# Nanobody substitutions against cold shock-like protein CspA

The target is cold shock-like protein CspA from Alphaproteobacteria.

Target sequence: MRQIGTVKWYNSTKGYGFITPNDSKKDVFVHSSAILNSGIDELHENQKVEYTLITKNDKISADEIVILNS

Starting nanobody (VHH), numbered sequentially along the chain: EVQLVESGGGVVQPGGSLRLSCAASGFTSDLYSLYWYRQAAGIERELIAAILLNDYISYVDSVKGRFTISRDNSENTMYLQMNSLRAEDTGLYYCARREFYRVGGRLRRIFAESWGQGTLVTVSS

Predicted complex (target, then binder):
Amino acid sequence: MRQIGTVKWYNSTKGYGFITPNDSKKDVFVHSSAILNSGIDELHENQKVEYTLITKNDKISADEIVILNS
Amino acid sequence: EVQLVESGGGVVQPGGSLRLSCAASGFTSDLYSLYWYRQAAGIERELIAAILLNDYISYVDSVKGRFTISRDNSENTMYLQMNSLRAEDTGLYYCARREFYRVGGRLRRIFAESWGQGTLVTVSS
Repeated sequence: MRQIGTVKWYNSTKGYGFITPNDSKKDVFVHSSAILNSGIDELHENQKVEYTLITKNDKISADEIVILNS
Repeated sequence: EVQLVESGGGVVQPGGSLRLSCAASGFTSDLYSLYWYRQAAGIERELIAAILLNDYISYVDSVKGRFTISRDNSENTMYLQMNSLRAEDTGLYYCARREFYRVGGRLRRIFAESWGQGTLVTVSS
């Protein structure tokens, strides 16, 4: 399921961050591995992103990420 | 290569309506997302509406309830119906398309967005 959201924050040292979806109040976790596998080095606060929600070990996260405003 | 042509812009009074069109050609994938952006003078280009790969439709808060994005796959055309227009809706409206492919079941981002040249919408009394 693809969604659009805004990067809330991303910490490159910790290797994760959160995305705020356009149509939801619940932030979506994103790990550095998903970002790297999407061809992205890092995310920045306030970037618009399109992503796929995946479930891994009963946890929801963002994968297959595209930065929109480029 | 993908080509996009916007049309339907014009001058309209506040409270009026316009329908924008975005005709696409040269595309090579049936997995794609479609976007409408706008840019007012002195402001960054802003995503306002999208039809995502899974037919999920998203709007920014400023246009929800007033704008409707849709598409006609038989004509390879996307639309933006704009109702209850306000002065702050004035700007250059762009459509964009991003194509995807699946490799081994994984959705691969493949190309930068393709863009049209824009169509001007002016809302003034």

All structures and binding outcomes here come from computational prediction, and none has been measured.

## Mutant 1

What does L107N, in the nanobody's CDR3 loop, do to the starting design?

Prediction: It is expected to reduce affinity sharply. Leu107 rests against the target's Arg2 and Glu64 and makes a backbone hydrogen bond to Glu64. With asparagine, no reliable binding arrangement emerges. Asparagine could in principle make the same backbone bond, so its short, polar side chain may be the difficulty. The starting design is kept.

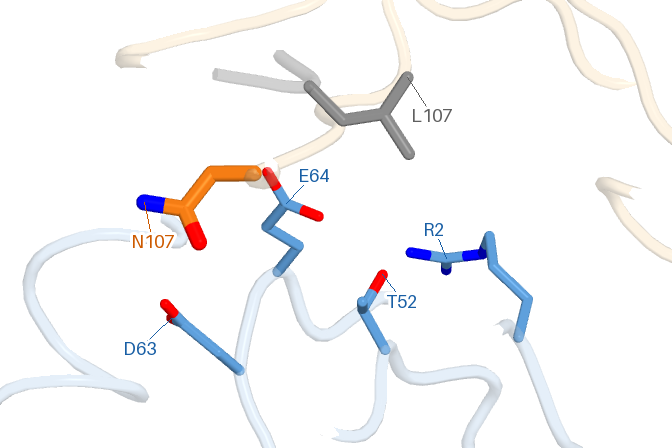
L107N on the earlier design's pose, with the old side chain in gray, the new one in orange, and target Arg2, Thr52, Asp63 and Glu64 in blue. Only one of the repeated predictions is pictured each time, with dashes for its possible hydrogen bonds; the discussion ignores those that don't recur across predictions.

## Mutant 2

How does N54D, in CDR2, compare with the starting design?

Prediction: This mutant is a better predicted binder. Like the asparagine before it, Asp54 lies against target Met1 and Arg2, and it adds a hydrogen bond to the backbone of Arg2. A negative charge plausibly suits a spot beside an arginine and the target's amino terminus. N54D is carried forward.

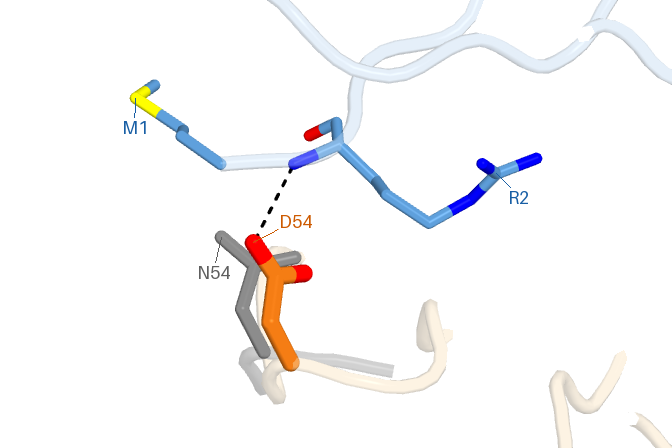
N54D beside target Met1 and Arg2.

## Mutant 3

What happens when the CDR3 pair L107R/F111G is added?

Prediction: Together, the substitutions are expected to enhance affinity. Arg107 only grazes target Asp63 and Glu64, whereas leucine sat against Arg2 and Glu64. Position 111 makes no consistent contact with the target before or after.

The nanobody also shifts. Its Tyr35 now presses against target Glu50, and its Arg108 hydrogen-bonds to Thr52 while coming near the similarly charged Arg2. Binder Leu47 loses contact with Ile4, Tyr56 stops packing against Asp23, and Arg106 gives up its salt bridge to Asp63. A long, positive side chain at 107 may suit the acidic patch nearby, but neither substitution is tested alone, so the credit cannot be divided. Both are carried forward.

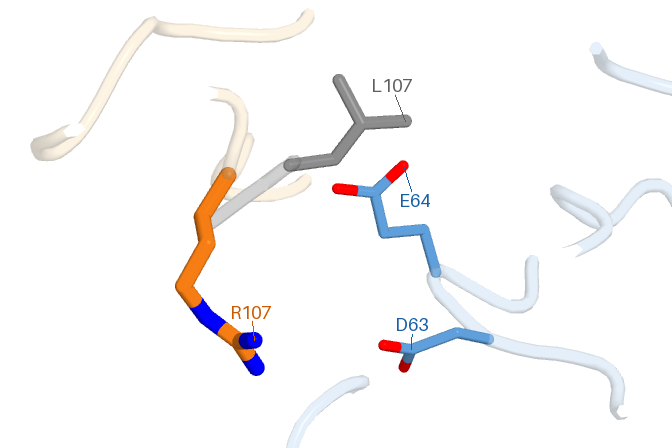
L107R near target Asp63 and Glu64, with the old binder laid onto the new pose.

## Mutant 4

How does the best design so far respond to L52E in CDR2?

Prediction: It becomes a far poorer predicted binder. Leu52 nestles against target Arg2, Gln3, Ile4 and Glu50, and the glutamate version cannot be placed on the target with confidence. The substitution probably sacrifices nonpolar packing while bringing a negative charge close to Glu50. Leu52 stays.

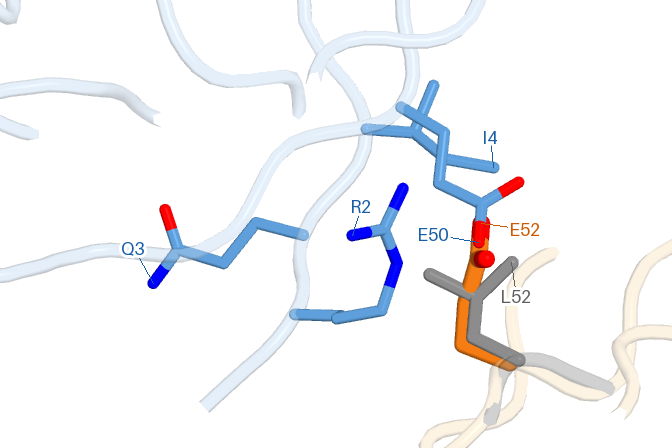
L52E among target Arg2, Gln3, Ile4 and Glu50.

## Mutant 5

R98K exchanges one positive CDR3 residue for another. What is the effect?

Prediction: Lysine is expected to reduce affinity. Both side chains lie against target Val66 and carry the same charge, so the contacts do not explain the difference. The substitution is dropped.

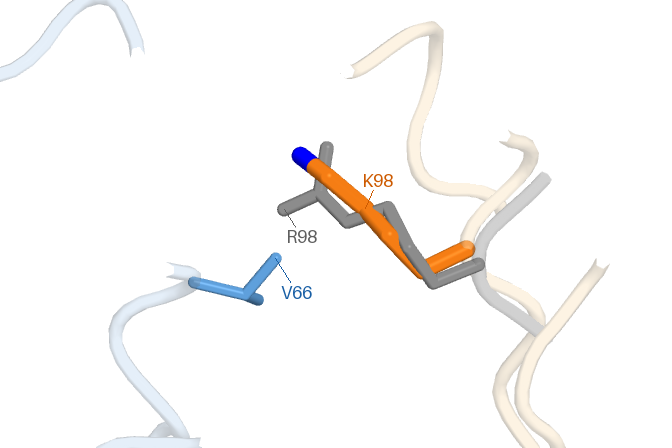
R98K next to target Val66.

## Mutant 6

What follows from F100E in CDR3?

Prediction: A large loss of affinity is expected. Phe100 contacts target Arg2 and Val66, and with glutamate there is no convincing complex. Although a carboxylate could pair with arginine, an aromatic ring can cover both the flat end of arginine and the nonpolar valine, which seems to matter more here. Phe100 is retained.

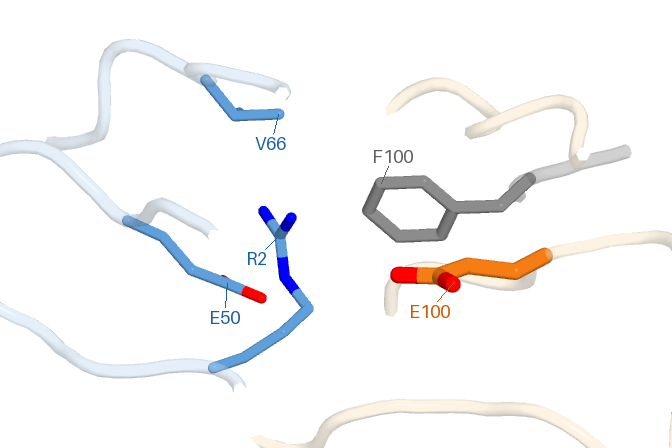
F100E with target Arg2, Glu50 and Val66.

## Mutant 7

Where does I110A, which shortens a CDR3 side chain, leave the design?

Prediction: Predicted affinity is essentially unchanged. Ile110 touches target Ser38, Glu64, Ile65 and Val66, while alanine merely brushes Val66. Elsewhere, binder Tyr56 gains contact with Arg2, and binder Arg107 meets Asn37 and hydrogen-bonds to Ser38. The nanobody's Asp54 loses its bond to the Arg2 backbone, its Arg98 leaves Val66, and its Arg108 is no longer near the positive Arg2. These changes may offset one another. The best design so far keeps Ile110.

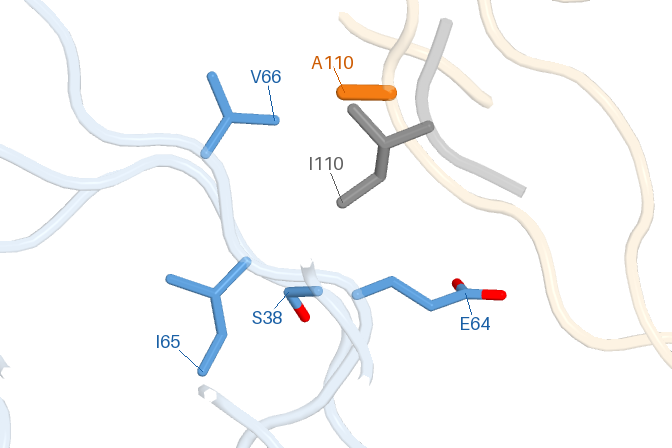
I110A alongside target Ser38, Glu64, Ile65 and Val66.

## Mutant 8

How does R98T, placing a small, neutral residue in CDR3, fare?

Prediction: Threonine is expected to enhance affinity. It makes only glancing contact with target Val66, which arginine lay against, and the nanobody repositions. Binder Leu47 regains Ile4, and binder Tyr56 leaves Gln3 for Met1 and Arg2. The hydrogen bond from Asp54 to the target's Arg2 backbone disappears, as does the close approach of binder Arg108 to Arg2.

Since lysine fared worse than arginine, the benefit may come from a much smaller, uncharged residue letting the rest of the interface settle differently. R98T joins the best design so far.

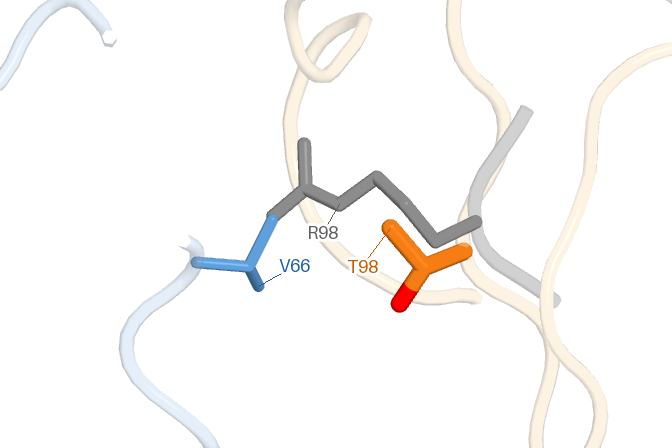
R98T next to target Val66.

## Mutant 9

What does A50E do in the nanobody's CDR2?

Prediction: The result is a much poorer predicted binder. Ala50 just reaches target Ile4, and the mutant has no dependable docked position. There is probably little room for a larger, charged group beside this nonpolar residue. Ala50 stays.

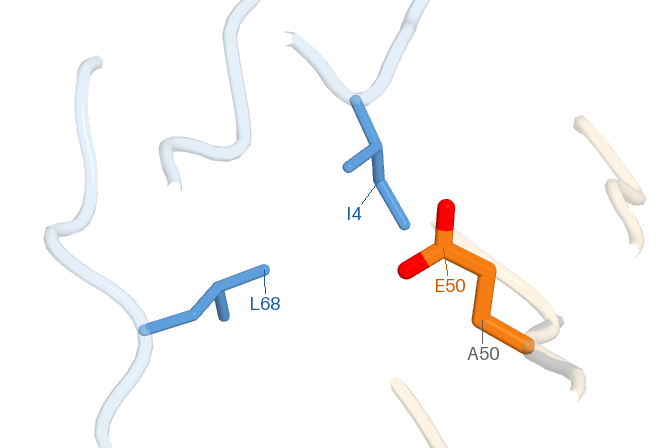
A50E on the earlier design's pose, with target Ile4 and Leu68.

## Mutant 10

L52F keeps this CDR2 position hydrophobic and makes it aromatic. How does it compare?

Prediction: It is expected to reduce affinity greatly. Leucine's fit against target Arg2, Gln3, Ile4 and Glu50 gives way to an uncertain placement of the whole nanobody. Taken with L52E, this suggests that shape matters as well as hydrophobicity, and that a rigid ring is too bulky. Leucine is kept.

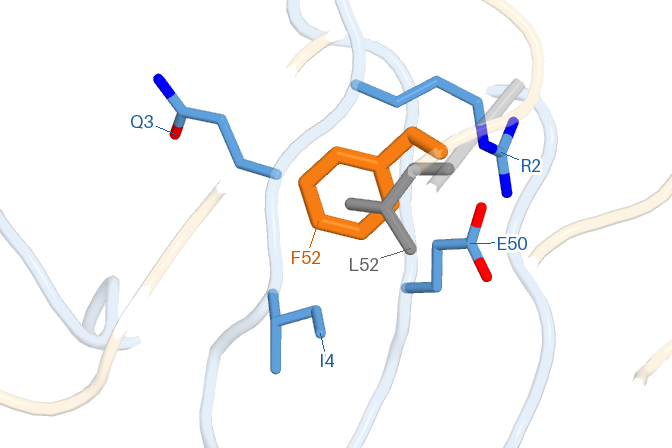
L52F among target Arg2, Gln3, Ile4 and Glu50.

## Mutant 11

What is the effect of Y35P in CDR1?

Prediction: Proline makes this a far poorer predicted binder. Tyr35 hydrogen-bonds to target Glu50 and leans on Leu68, whereas the mutant yields no trustworthy complex. Proline has neither the hydroxyl nor the aromatic ring, and it may also distort the nanobody's backbone. Tyr35 remains.

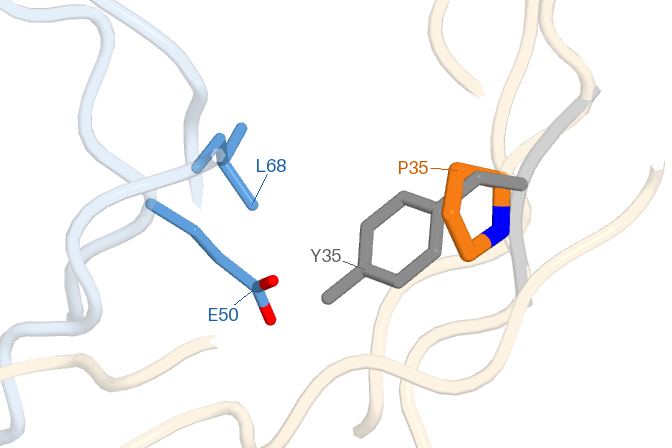
Y35P on the earlier design's pose, with target Glu50 and Leu68.

## Mutant 12

How does Y56R, in CDR2, affect the best design so far?

Prediction: Expected affinity falls steeply. Tyr56 lies against target Met1 and Arg2, and with arginine no clear binding mode is found. A likely reason is that the ring's packing is lost just as a positive charge arrives beside Arg2. The substitution is set aside.

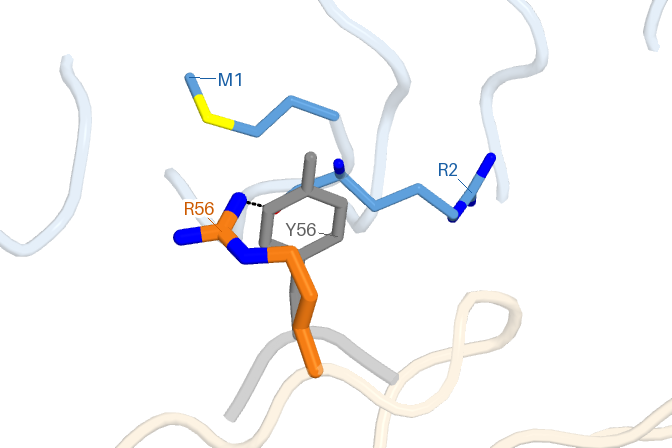
Y56R beside target Met1 and Arg2.

## Mutant 13

What happens with L52G, which removes this CDR2 side chain?

Prediction: The mutant is a much poorer predicted binder. Glycine has nothing to offer the surface formed by target Arg2, Gln3, Ile4 and Glu50, and the complex becomes uncertain. With charged, larger and smaller replacements all disfavored, the site appears to need a nonpolar group of about leucine's size. Leu52 is kept.

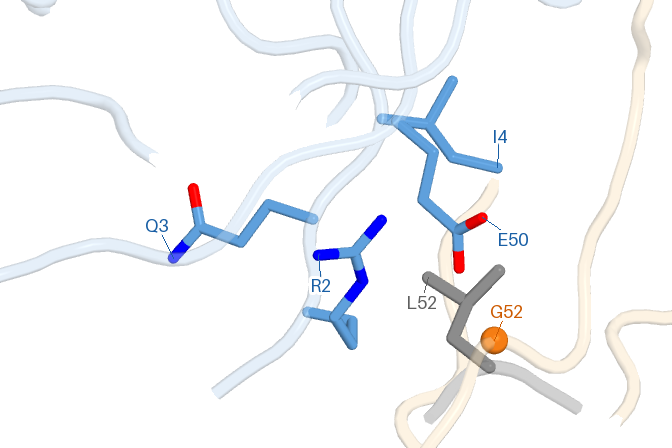
L52G among target Arg2, Gln3, Ile4 and Glu50.

## Mutant 14

S33N swaps one polar CDR1 residue for another. What results?

Prediction: Asparagine is expected to reduce affinity markedly. Ser33 hydrogen-bonds to target Glu50, but the mutant cannot be docked reliably. Asparagine can also donate hydrogen bonds, so its extra length and different geometry are the likely obstacles. Ser33 stays.

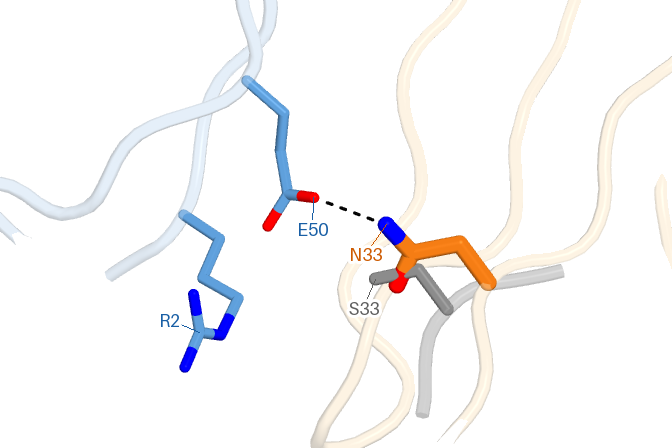
S33N with target Arg2 and Glu50.

## Mutant 15

How does the design fare with Y35G in CDR1?

Prediction: Predicted binding is far weaker. Glycine removes the side chain that bonds to target Glu50 and covers Leu68, leaving no well-defined complex. Flexible glycine and rigid proline give the same outcome, which points to the missing tyrosine, although either could also disturb the fold. Tyr35 is retained.

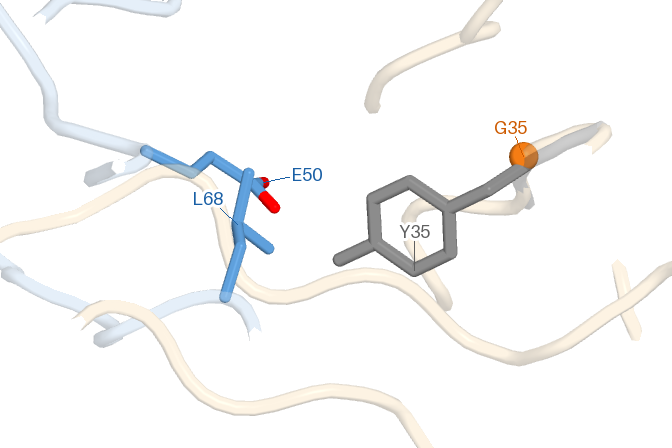
Y35G on the earlier design's pose, with target Glu50 and Leu68.

## Mutant 16

What does L53H/R106H, spanning CDR2 and CDR3, do?

Prediction: The pair is expected to reduce affinity severely. Leu53 contacts target Arg2, while Arg106 lies against target Asn37 and Asp63 and forms a salt bridge with the latter. The double mutant has no credible placement. Histidine is more polar than leucine and, unlike arginine, mostly uncharged at neutral pH, so either substitution or both could be responsible. Neither is kept.

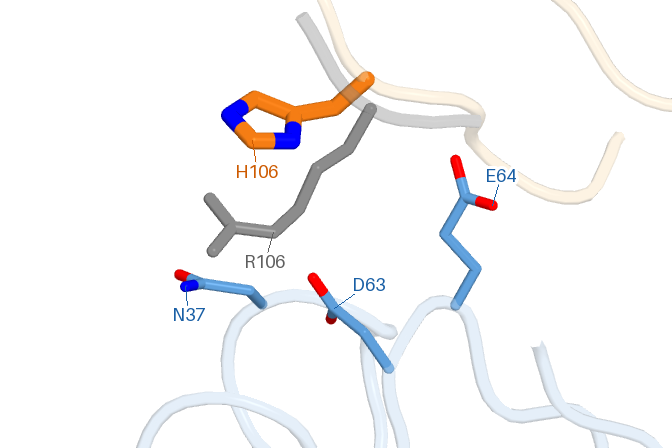
R106H on the earlier design's pose, with target Asn37, Asp63 and Glu64.

## Mutant 17

Y35R puts a positive charge in CDR1. How does it compare with the best design so far?

Prediction: It is a far poorer predicted binder. Tyrosine's contacts with target Glu50 and Leu68 are replaced by no reliable arrangement, even though arginine might pair with glutamate. Together with Y35P and Y35G, this suggests that the site favors a ring with a well-placed hydroxyl. Tyr35 stays.

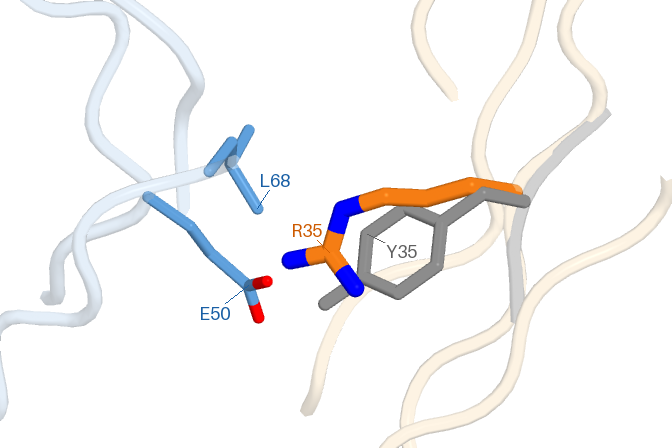
Y35R on the earlier design's pose, with target Glu50 and Leu68.

## The best design and what CspA wants from a binder

The best design overall carries N54D/R98T/L107R/F111G. It is a far better predicted binder than the start, with a moderately confident modelled interface.

Final sequence: EVQLVESGGGVVQPGGSLRLSCAASGFTSDLYSLYWYRQAAGIERELIAAILLDDYISYVDSVKGRFTISRDNSENTMYLQMNSLRAEDTGLYYCARTEFYRVGGRRRRIGAESWGQGTLVTVSS

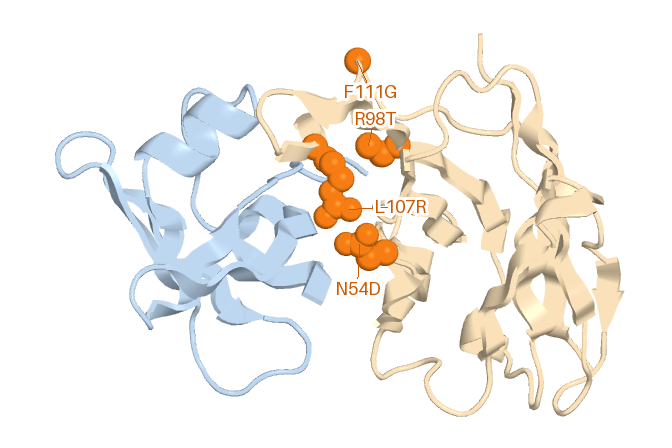
The final complex, with the target in pale blue, the nanobody in pale orange, and side chains that differ from the start as orange spheres.

The predictions favor close packing over the target's strands. On the binder, that means leucine at 52 against Arg2, Gln3, Ile4 and Glu50, an aromatic ring at 100 against Arg2 and Val66, and tyrosine at 56 against Met1 and Arg2. Target Glu50 is best served by the hydroxyls of binder Ser33 and Tyr35, and binder position 50 appears to need a small side chain.

At the target's acidic Asp63 and Glu64, the favored design forms salt bridges through Arg106 and Arg107. It also keeps Leu53 against target Arg2 and has glycine at 111, though these choices were tested only in pairs. Aspartate is preferred at binder position 54, even though its added hydrogen bond does not persist, and threonine is preferred at 98. Position 110 tolerates alanine.

The predictions argue against glutamate at binder positions 50, 52 or 100, arginine at 35 or 56, lysine at 98, and asparagine at 33 or 107. They also disfavor resizing Leu52 or giving up the ring and hydroxyl of Tyr35.